The target is an ArsR family transcriptional regulator from Hyphomicrobiales, possibly a single domain of it.

Target sequence: MADPTRRTIFEKLAAGSMNASALREGMEISQPAMSQHLGVLRVAGLVREERRGRFVNYEVDPEGLALIAQWLAKYRAYWPARMEALKLLLKDMDQ

Starting nanobody, numbered sequentially along the chain: QVQLQESGGGLVQAGGSLRLSCAASGNIRAILAMGWYRQAPGKEREFVASIDILDIIDYADSVKGRFTISRDNAKNTVYLQMNSLKPEDTAVYYCAVIVVERGRGNEPHLYWGQGTQVTVSS

The two are predicted to dock like this:
């Protein structure tokens, strides 16, 4: 699959809040595909919307990050060490 | 209250291909990760491949280059495309899914499929 990963979207938001159009800059991804990825992340509680007037920005949701950390702590015996990059990203954001 | 439906297993000649599917349904708010494990007779269950909600993909060394994991978010379905199959790939393959359920707070829970037999004849 040649589509950008949700990891790239999440990493961009970890660097700063932005709207969907700004997220798509530098990514070869359609507007519907971006909306779908943001929807998945939002429903999981990893990102949240921030409304500023008529504009909608996205940002990482700190409470959603706690959910991922709980998953990694509880089920790490079943998941490979290669998920360490996600774990380190979550640890840095919890600080 | 989450059900996993696995399919796609069977008997195949060495060098052949199979595609496994696992569809998750039920009381699902979010799927944090999906993966495949396998267990040969007399051996412990071993990791094969996984994909998580951030699109981080991992494979066991023994299947790299031959197996490909993918998913369809609209159908809550994970796939395992298995190419260049070898007799040592013979095992029961299990789907594993980590889910956050509606109305049960934010606690993740691990669900396992019933398993599907893959047999690779030489």
């Amino acid at each position: 699959m040649a589509d950008p990963t949700r990891r790239t979207i999440f990493e961009k938001l970890a660097a700063g809040s932005m709207n969907a159009s700004a997220l798509r800059e530098g990514m070869e991804i359609s507007q519907p595909a971006m909306s779908q990825h943001l929807g998945v992340l939002r429903v999981a509680g990893l990102v949240r919307e921030e409304r500023r007037g008529r504009f909608v920005n996205y940002e990482v949701d700190p409470e959603g990050l706690a959910l991922i950390a709980q998953w990694l702590a509880k089920y790490r015996a079943y998941w490979p060490a290669r998920m360490e990059a996600l774990k380190l990203l979550l640890k840095d954001m919890d600080q | 209250q989450v059900q996993l439906q696995e399919s796609g297993g069977g008997l195949v000649q060495a060098g052949g291909s199979l595609r496994l599917s696992c569809a998750a349904s039920g009381n699902i708010r979010a799927i944090l990760a999906m993966g495949w494990y396998r267990q040969a007779p007399g051996k412990e269950r071993e990791f094969v491949a996984s994909i998580d909600i951030l699109d981080i993909i991992d494979y066991a060394d023994s299947v790299k280059g031959r197996f490909t994991i993918s998913r369809d978010n609209a159908k809550n379905t994970v796939y395992l495309q298995m190419n260049s199959l070898k007799p040592e790939d013979t095992a029961v393959y299990y789907c594993a899914v980590i889910v956050v359920e509606r109305g049960r707070g934010n606690e993740p829970h691990l669900y396992w499929g019933q398993g599907t037999q893959v047999t690779v004849s030489s």

All structures and effects here come from computation, not experiment.

## Mutant 1

Q: Does R29->I in the binder's CDR1 gain or lose predicted affinity relative to the starting sequence?

A: It loses a great deal, and the model cannot place the mutant with confidence. R29 only grazes target V43, A44 and L67, so its contacts do not explain a loss this large. The start remains the parent sequence.

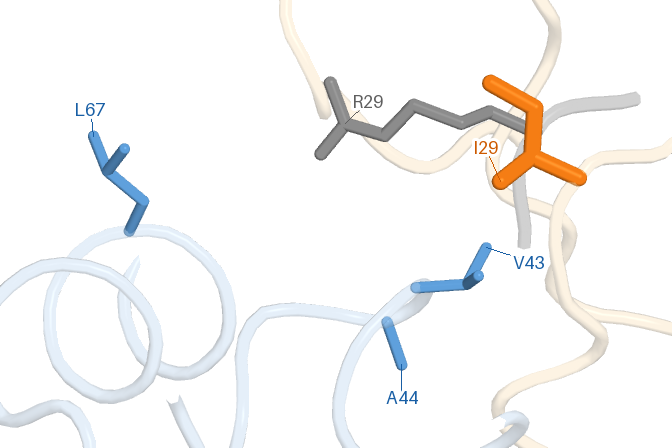
R29->I near target V43, A44 and L67, with the old side chain gray, the new one orange and target residues blue. These views use one predicted model apiece and draw its polar contacts as dashes; the discussion ignores those that don't recur across predictions.

## Mutant 2

Q: True or false: L54->F in CDR2 would cost the binder some predicted binding.

A: False; it is predicted to gain. Leucine rests against target R7 and F10, while phenylalanine also reaches L41, L46 and L86. The larger ring probably fills this hydrophobic patch better, even though binder D55 and N73 lose hydrogen bonds to target R6. F54 joins the parent sequence.

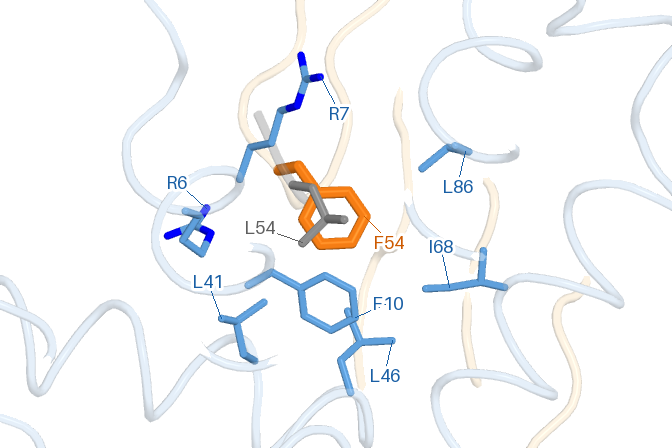
L54->F among target R7, F10, L41, L46 and L86.

## Mutant 3

Q: Should I56->Q in CDR2 be avoided?

A: Not necessarily; it is predicted to be neutral. Isoleucine lies against target R7, whereas glutamine hydrogen-bonds to R7 and touches target R82. The trade seems about even, and the parent sequence keeps I56.

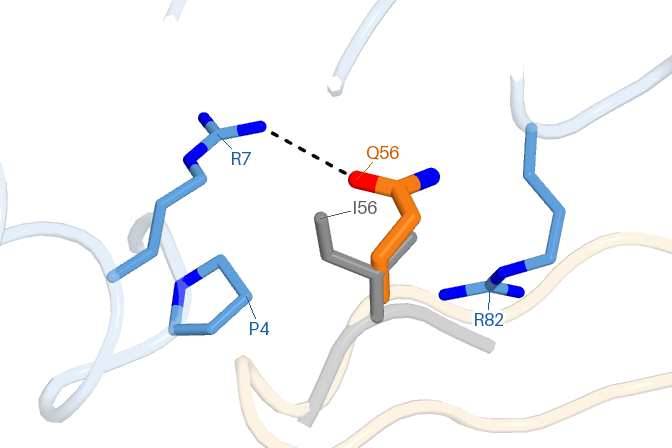
I56->Q beside target R7 and R82.

## Mutant 4

Q: Is D52->L in CDR2 a neutral change for modelled binding?

A: No, it is predicted to be very detrimental, and no reliable pose emerges. D52 sits against target W71 and R82. A small, negative side chain plausibly suits the nearby arginine and may help shape the loop. D52 stays.

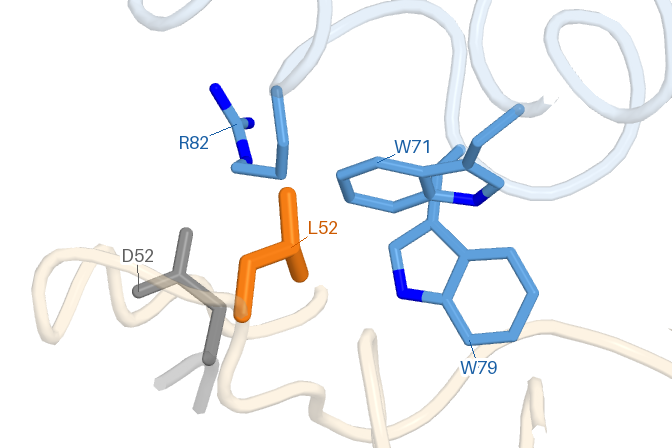
D52->L near target W71, W79 and R82.

## Mutant 5

Q: Would R29->N with G35->F, both in CDR1, disrupt predicted binding?

A: Yes, modelled binding is weaker. In the current parent sequence, R29 hydrogen-bonds to the backbone of target V43 and A44; the shorter asparagine keeps only the V43 bond. Position 35 goes from skimming target W79 to pressing on Y78 and W79, while binder S50 loses W79. Either mutation could be responsible, and neither is kept.

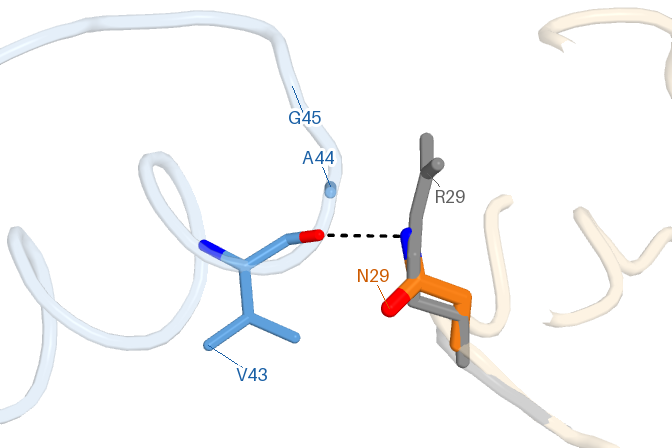
R29->N beside target V43, A44 and G45.

## Mutant 6

Q: Does A33->E in CDR1 with H109->I in CDR3 improve, impair or maintain binding?

A: It is predicted to improve it. Alanine simply touches target W71 and W79. Glutamate keeps those contacts, hydrogen-bonds to both tryptophans and forms a salt bridge with target R82. Position 109 only brushes target Y75 before and after. E33 is therefore the likelier contributor, though the pair is not separated. Both enter the parent sequence.

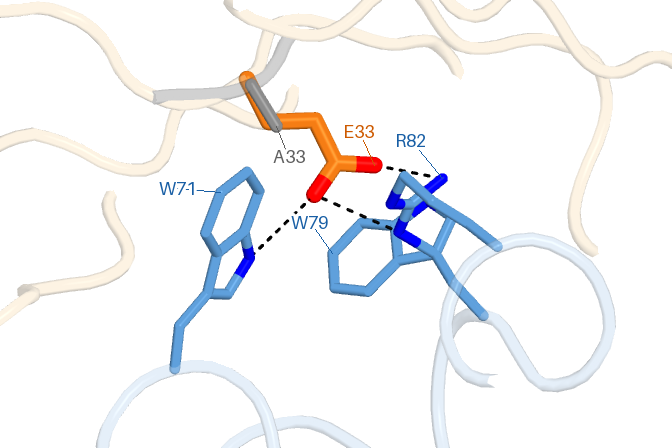
A33->E with target W71, W79 and R82.

## Mutant 7

Q: In this new parent sequence, does I56->Q gain or lose predicted affinity?

A: This time it gains. Isoleucine lies against target R7, and glutamine hardly reaches it. Binder F54 picks up target W71 but loses L89, and binder E33 loses its salt bridge. The contacts offer no clear explanation, but a mutation's effect can evidently depend on the surrounding sequence. Q56 is carried forward.

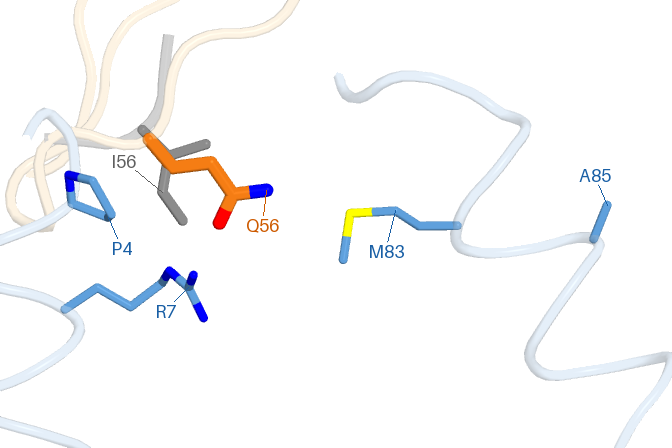
I56->Q near target P4, R7, M83 and A85.

## Mutant 8

Q: True or false: D55->Y in CDR2 would cost some predicted binding.

A: True, and the computed loss is large. D55 forms a salt bridge with target R6. Tyrosine hydrogen-bonds to R6 and leans on both it and target D3, but carries no charge. Binder F54 also loses its backbone hydrogen bond with target R7. Charge pairing appears to matter more here than added surface, and D55 stays.

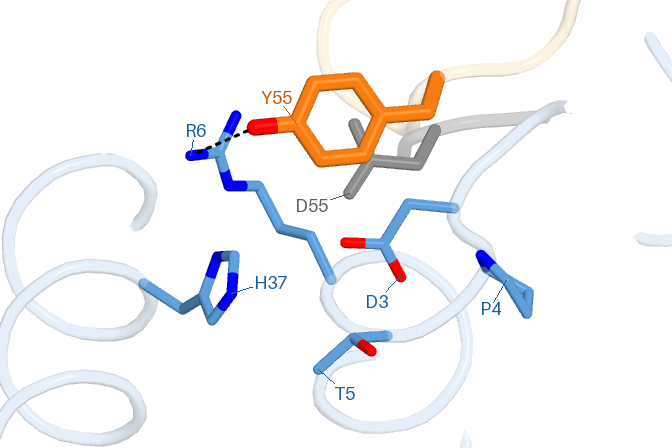
D55->Y beside target D3 and R6.

## Mutant 9

Q: Should A30->G in CDR1 with F54->L in CDR2 be avoided?

A: Yes, predicted binding drops sharply. Without alanine's methyl group, position 30 nearly loses target A44. Leucine keeps target R7 and F10 but gives up L41, L46 and W71. Mutant 2 suggests that losing the ring explains at least part of the drop. The parent sequence stands.

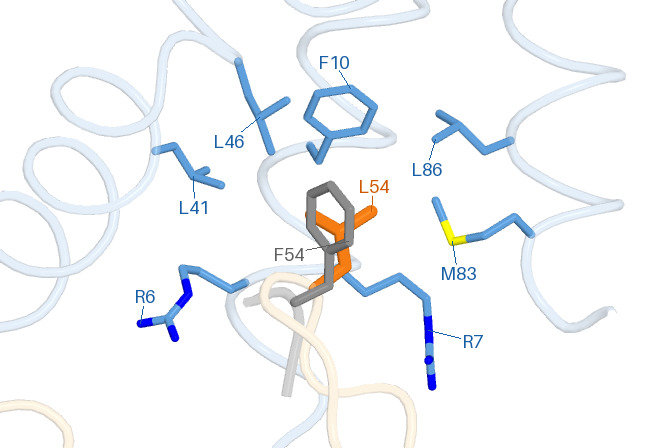
F54->L among target R7, F10, L41 and L46.

## Mutant 10

Q: Is D52->G with Y59->F, both in CDR2, neutral for modelled binding?

A: No, it is predicted to be highly detrimental. D52 rests on target W71, glycine makes no lasting contact, and binder E33 and F54 also lose interactions with W71. Position 59 has no stable target contact in either form. This points toward position 52, where glycine may loosen the loop, but does not isolate it. Both mutations are dropped.

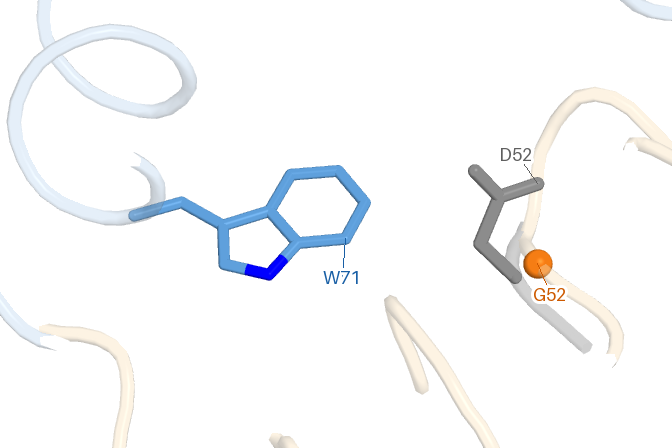
D52->G next to target W71.

## Mutant 11

Q: Would D55->H in CDR2 with L110->V in CDR3 disrupt predicted binding?

A: Yes, modelled binding is severely disrupted, with no trustworthy pose. Histidine removes the negative charge that pairs with target R6. Valine shortens a residue that lies on target Y75 and Y78 and hydrogen-bonds to Y75 through its backbone. Either could do the damage, and the parent sequence is unchanged.

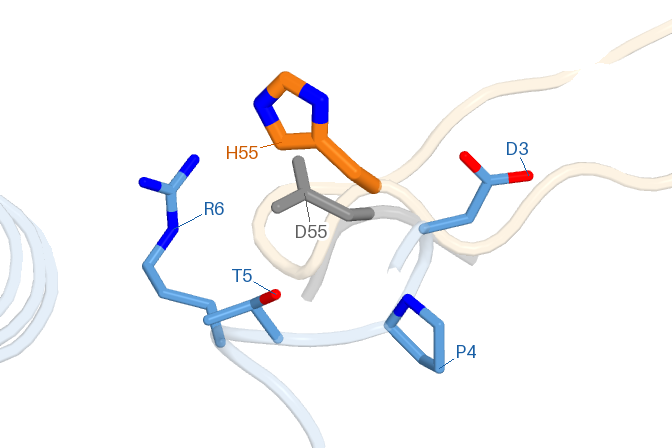
D55->H laid onto the earlier design's pose, near target D3, P4, T5 and R6.

## Mutant 12

Q: Does R29->V in CDR1 improve, impair or maintain binding?

A: It is predicted to impair it. Arginine hydrogen-bonds to the backbone of target V43, which valine's side chain cannot do, and valine scarcely meets the target. A long hydrogen-bond donor seems to suit this spot. R29 stays, although the mutant gains a salt bridge between binder D52 and target R82.

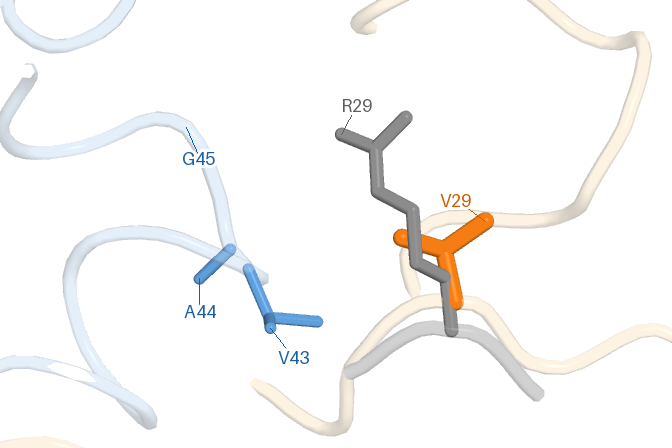
R29->V beside target V43, A44 and G45.

## Mutant 13

Q: Does F54->T in CDR2 gain or lose predicted affinity?

A: It loses heavily, and its pose is uncertain. F54 nestles among target R7, F10, L41, L46 and W71. Small, polar threonine presumably leaves that greasy space unfilled. The parent sequence keeps F54.

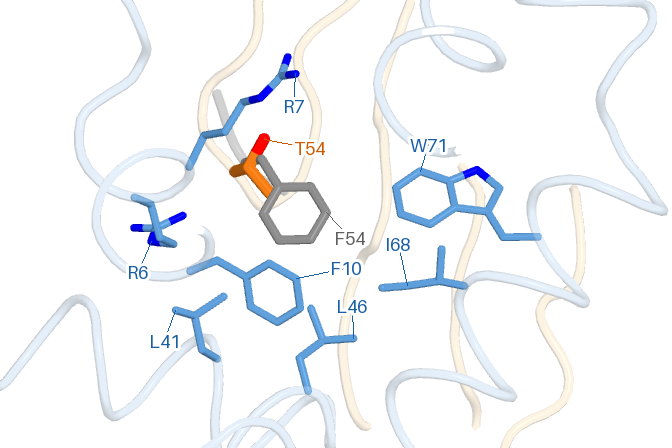
F54->T among target R7, F10, L41, L46 and W71.

## Mutant 14

Q: True or false: F54->L in CDR2 with I98->P in CDR3 would cost some predicted binding.

A: True; the computed loss is large, and the model settles on no dependable pose. Leucine again removes the ring from the patch around target F10. Proline replaces an isoleucine lying on target W71 and Y75 and may distort the start of CDR3. Their shares cannot be separated, and neither is kept.

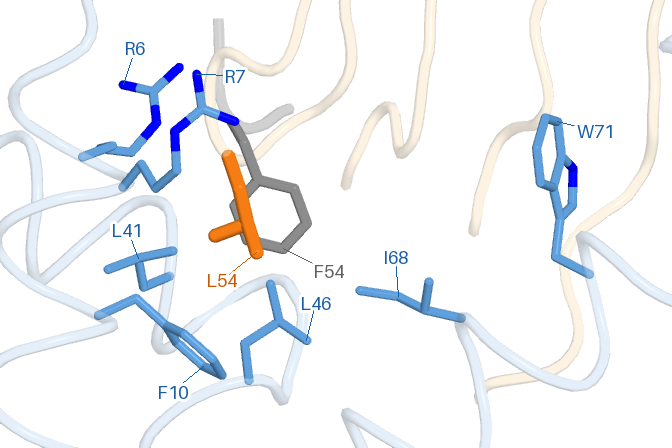
F54->L near target R7, F10, L41, L46 and W71.

## Mutant 15

Q: Should I51->D with D55->E, both in CDR2, be avoided?

A: No, the pair boosts predicted binding. E55 retains the salt bridge to target R6, and the longer side chain also lies along R6 and hydrogen-bonds to its backbone. I51 makes no lasting target contact, and D51 only grazes target R82, but binder E33 regains its salt bridge to R82 and binder D52 now touches it. Better engagement of both arginines may explain the gain, though neither mutation is tested alone. Both join the parent sequence.

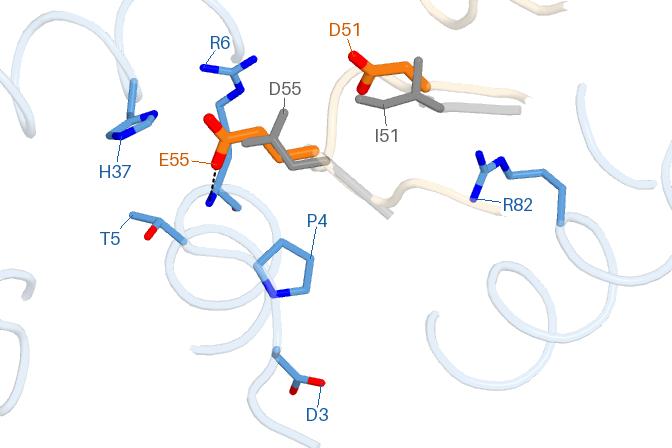
D55->E and I51->D, with target R6 and R82.

## Mutant 16

Q: Is R29->W with A30->L, both in CDR1, neutral for modelled binding?

A: No, it is predicted to be much worse. Tryptophan gives up arginine's hydrogen bonds to the backbone of target V43 and A44, while leucine touches A44 as alanine does. Binder E33, I53 and F54 each lose some packing, so the added bulk may shift the binder. The parent sequence keeps R29 and A30.

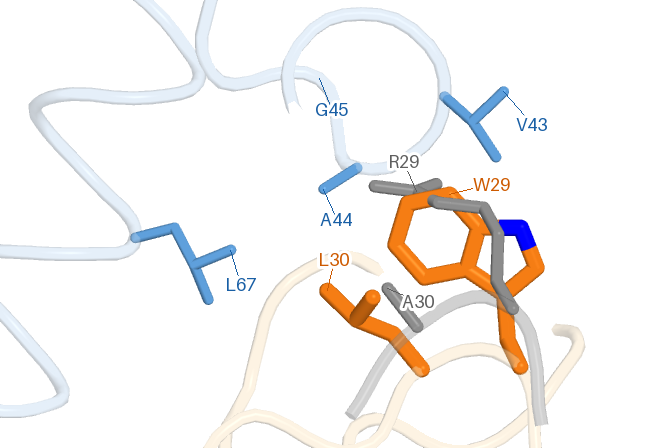
R29->W and A30->L beside target V43, A44 and L67.

## Mutant 17

Q: Would D58->N in CDR2 disrupt predicted binding?

A: No, modelled binding looks undisturbed. The salt bridge from D58 to target R82 becomes a simple contact, and binder D52 loses its own bridge there. Perhaps the remaining acidic residues are enough for R82. With no gain, D58 stays.

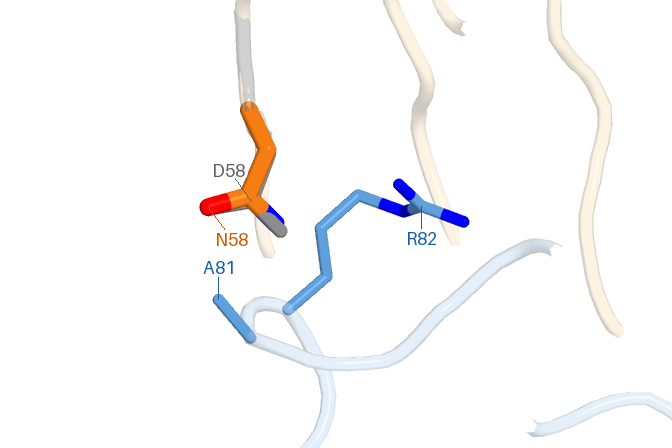
D58->N beside target A81 and R82.

## What the predictions favor

The best design is mutant 15, which carries A33->E, I51->D, L54->F, D55->E, I56->Q and H109->I. It is predicted to bind far better than the start, with a confidently modelled interface.

Final sequence: QVQLQESGGGLVQAGGSLRLSCAASGNIRAILEMGWYRQAPGKEREFVASDDIFEQIDYADSVKGRFTISRDNAKNTVYLQMNSLKPEDTAVYYCAVIVVERGRGNEPILYWGQGTQVTVSS

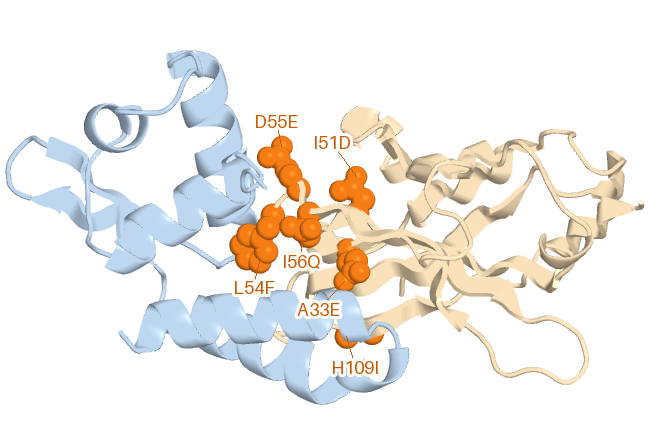
The final complex, with the target pale blue, the binder pale orange and side chains that differ from the start as orange spheres.

The predictions favor a large aromatic side chain at binder position 54, filling the patch formed by target F10, L41, L46 and W71. They also favor acidic residues facing the target's arginines: E55 for R6, and E33 and D52 for R82, with E33 also hydrogen-bonding to target W71 and W79. The charge at binder position 58 appears dispensable, and Q56 helps only in the later background. At binder position 29, arginine does best, reaching the backbone of target V43 and A44.

Binder L32, Y37, F47, I98, P108, L110 and W112 cover the target's largely aromatic surface of L67, W71, Y75, Y78 and W79, and binder E107 pairs with target K74. None is mutated alone, so their importance is inferred from contacts.

The predictions argue against shrinking binder F54, removing the charge at 55, swapping D52 for leucine or glycine, and placing hydrophobic residues at 29, though some of that evidence comes from paired mutations.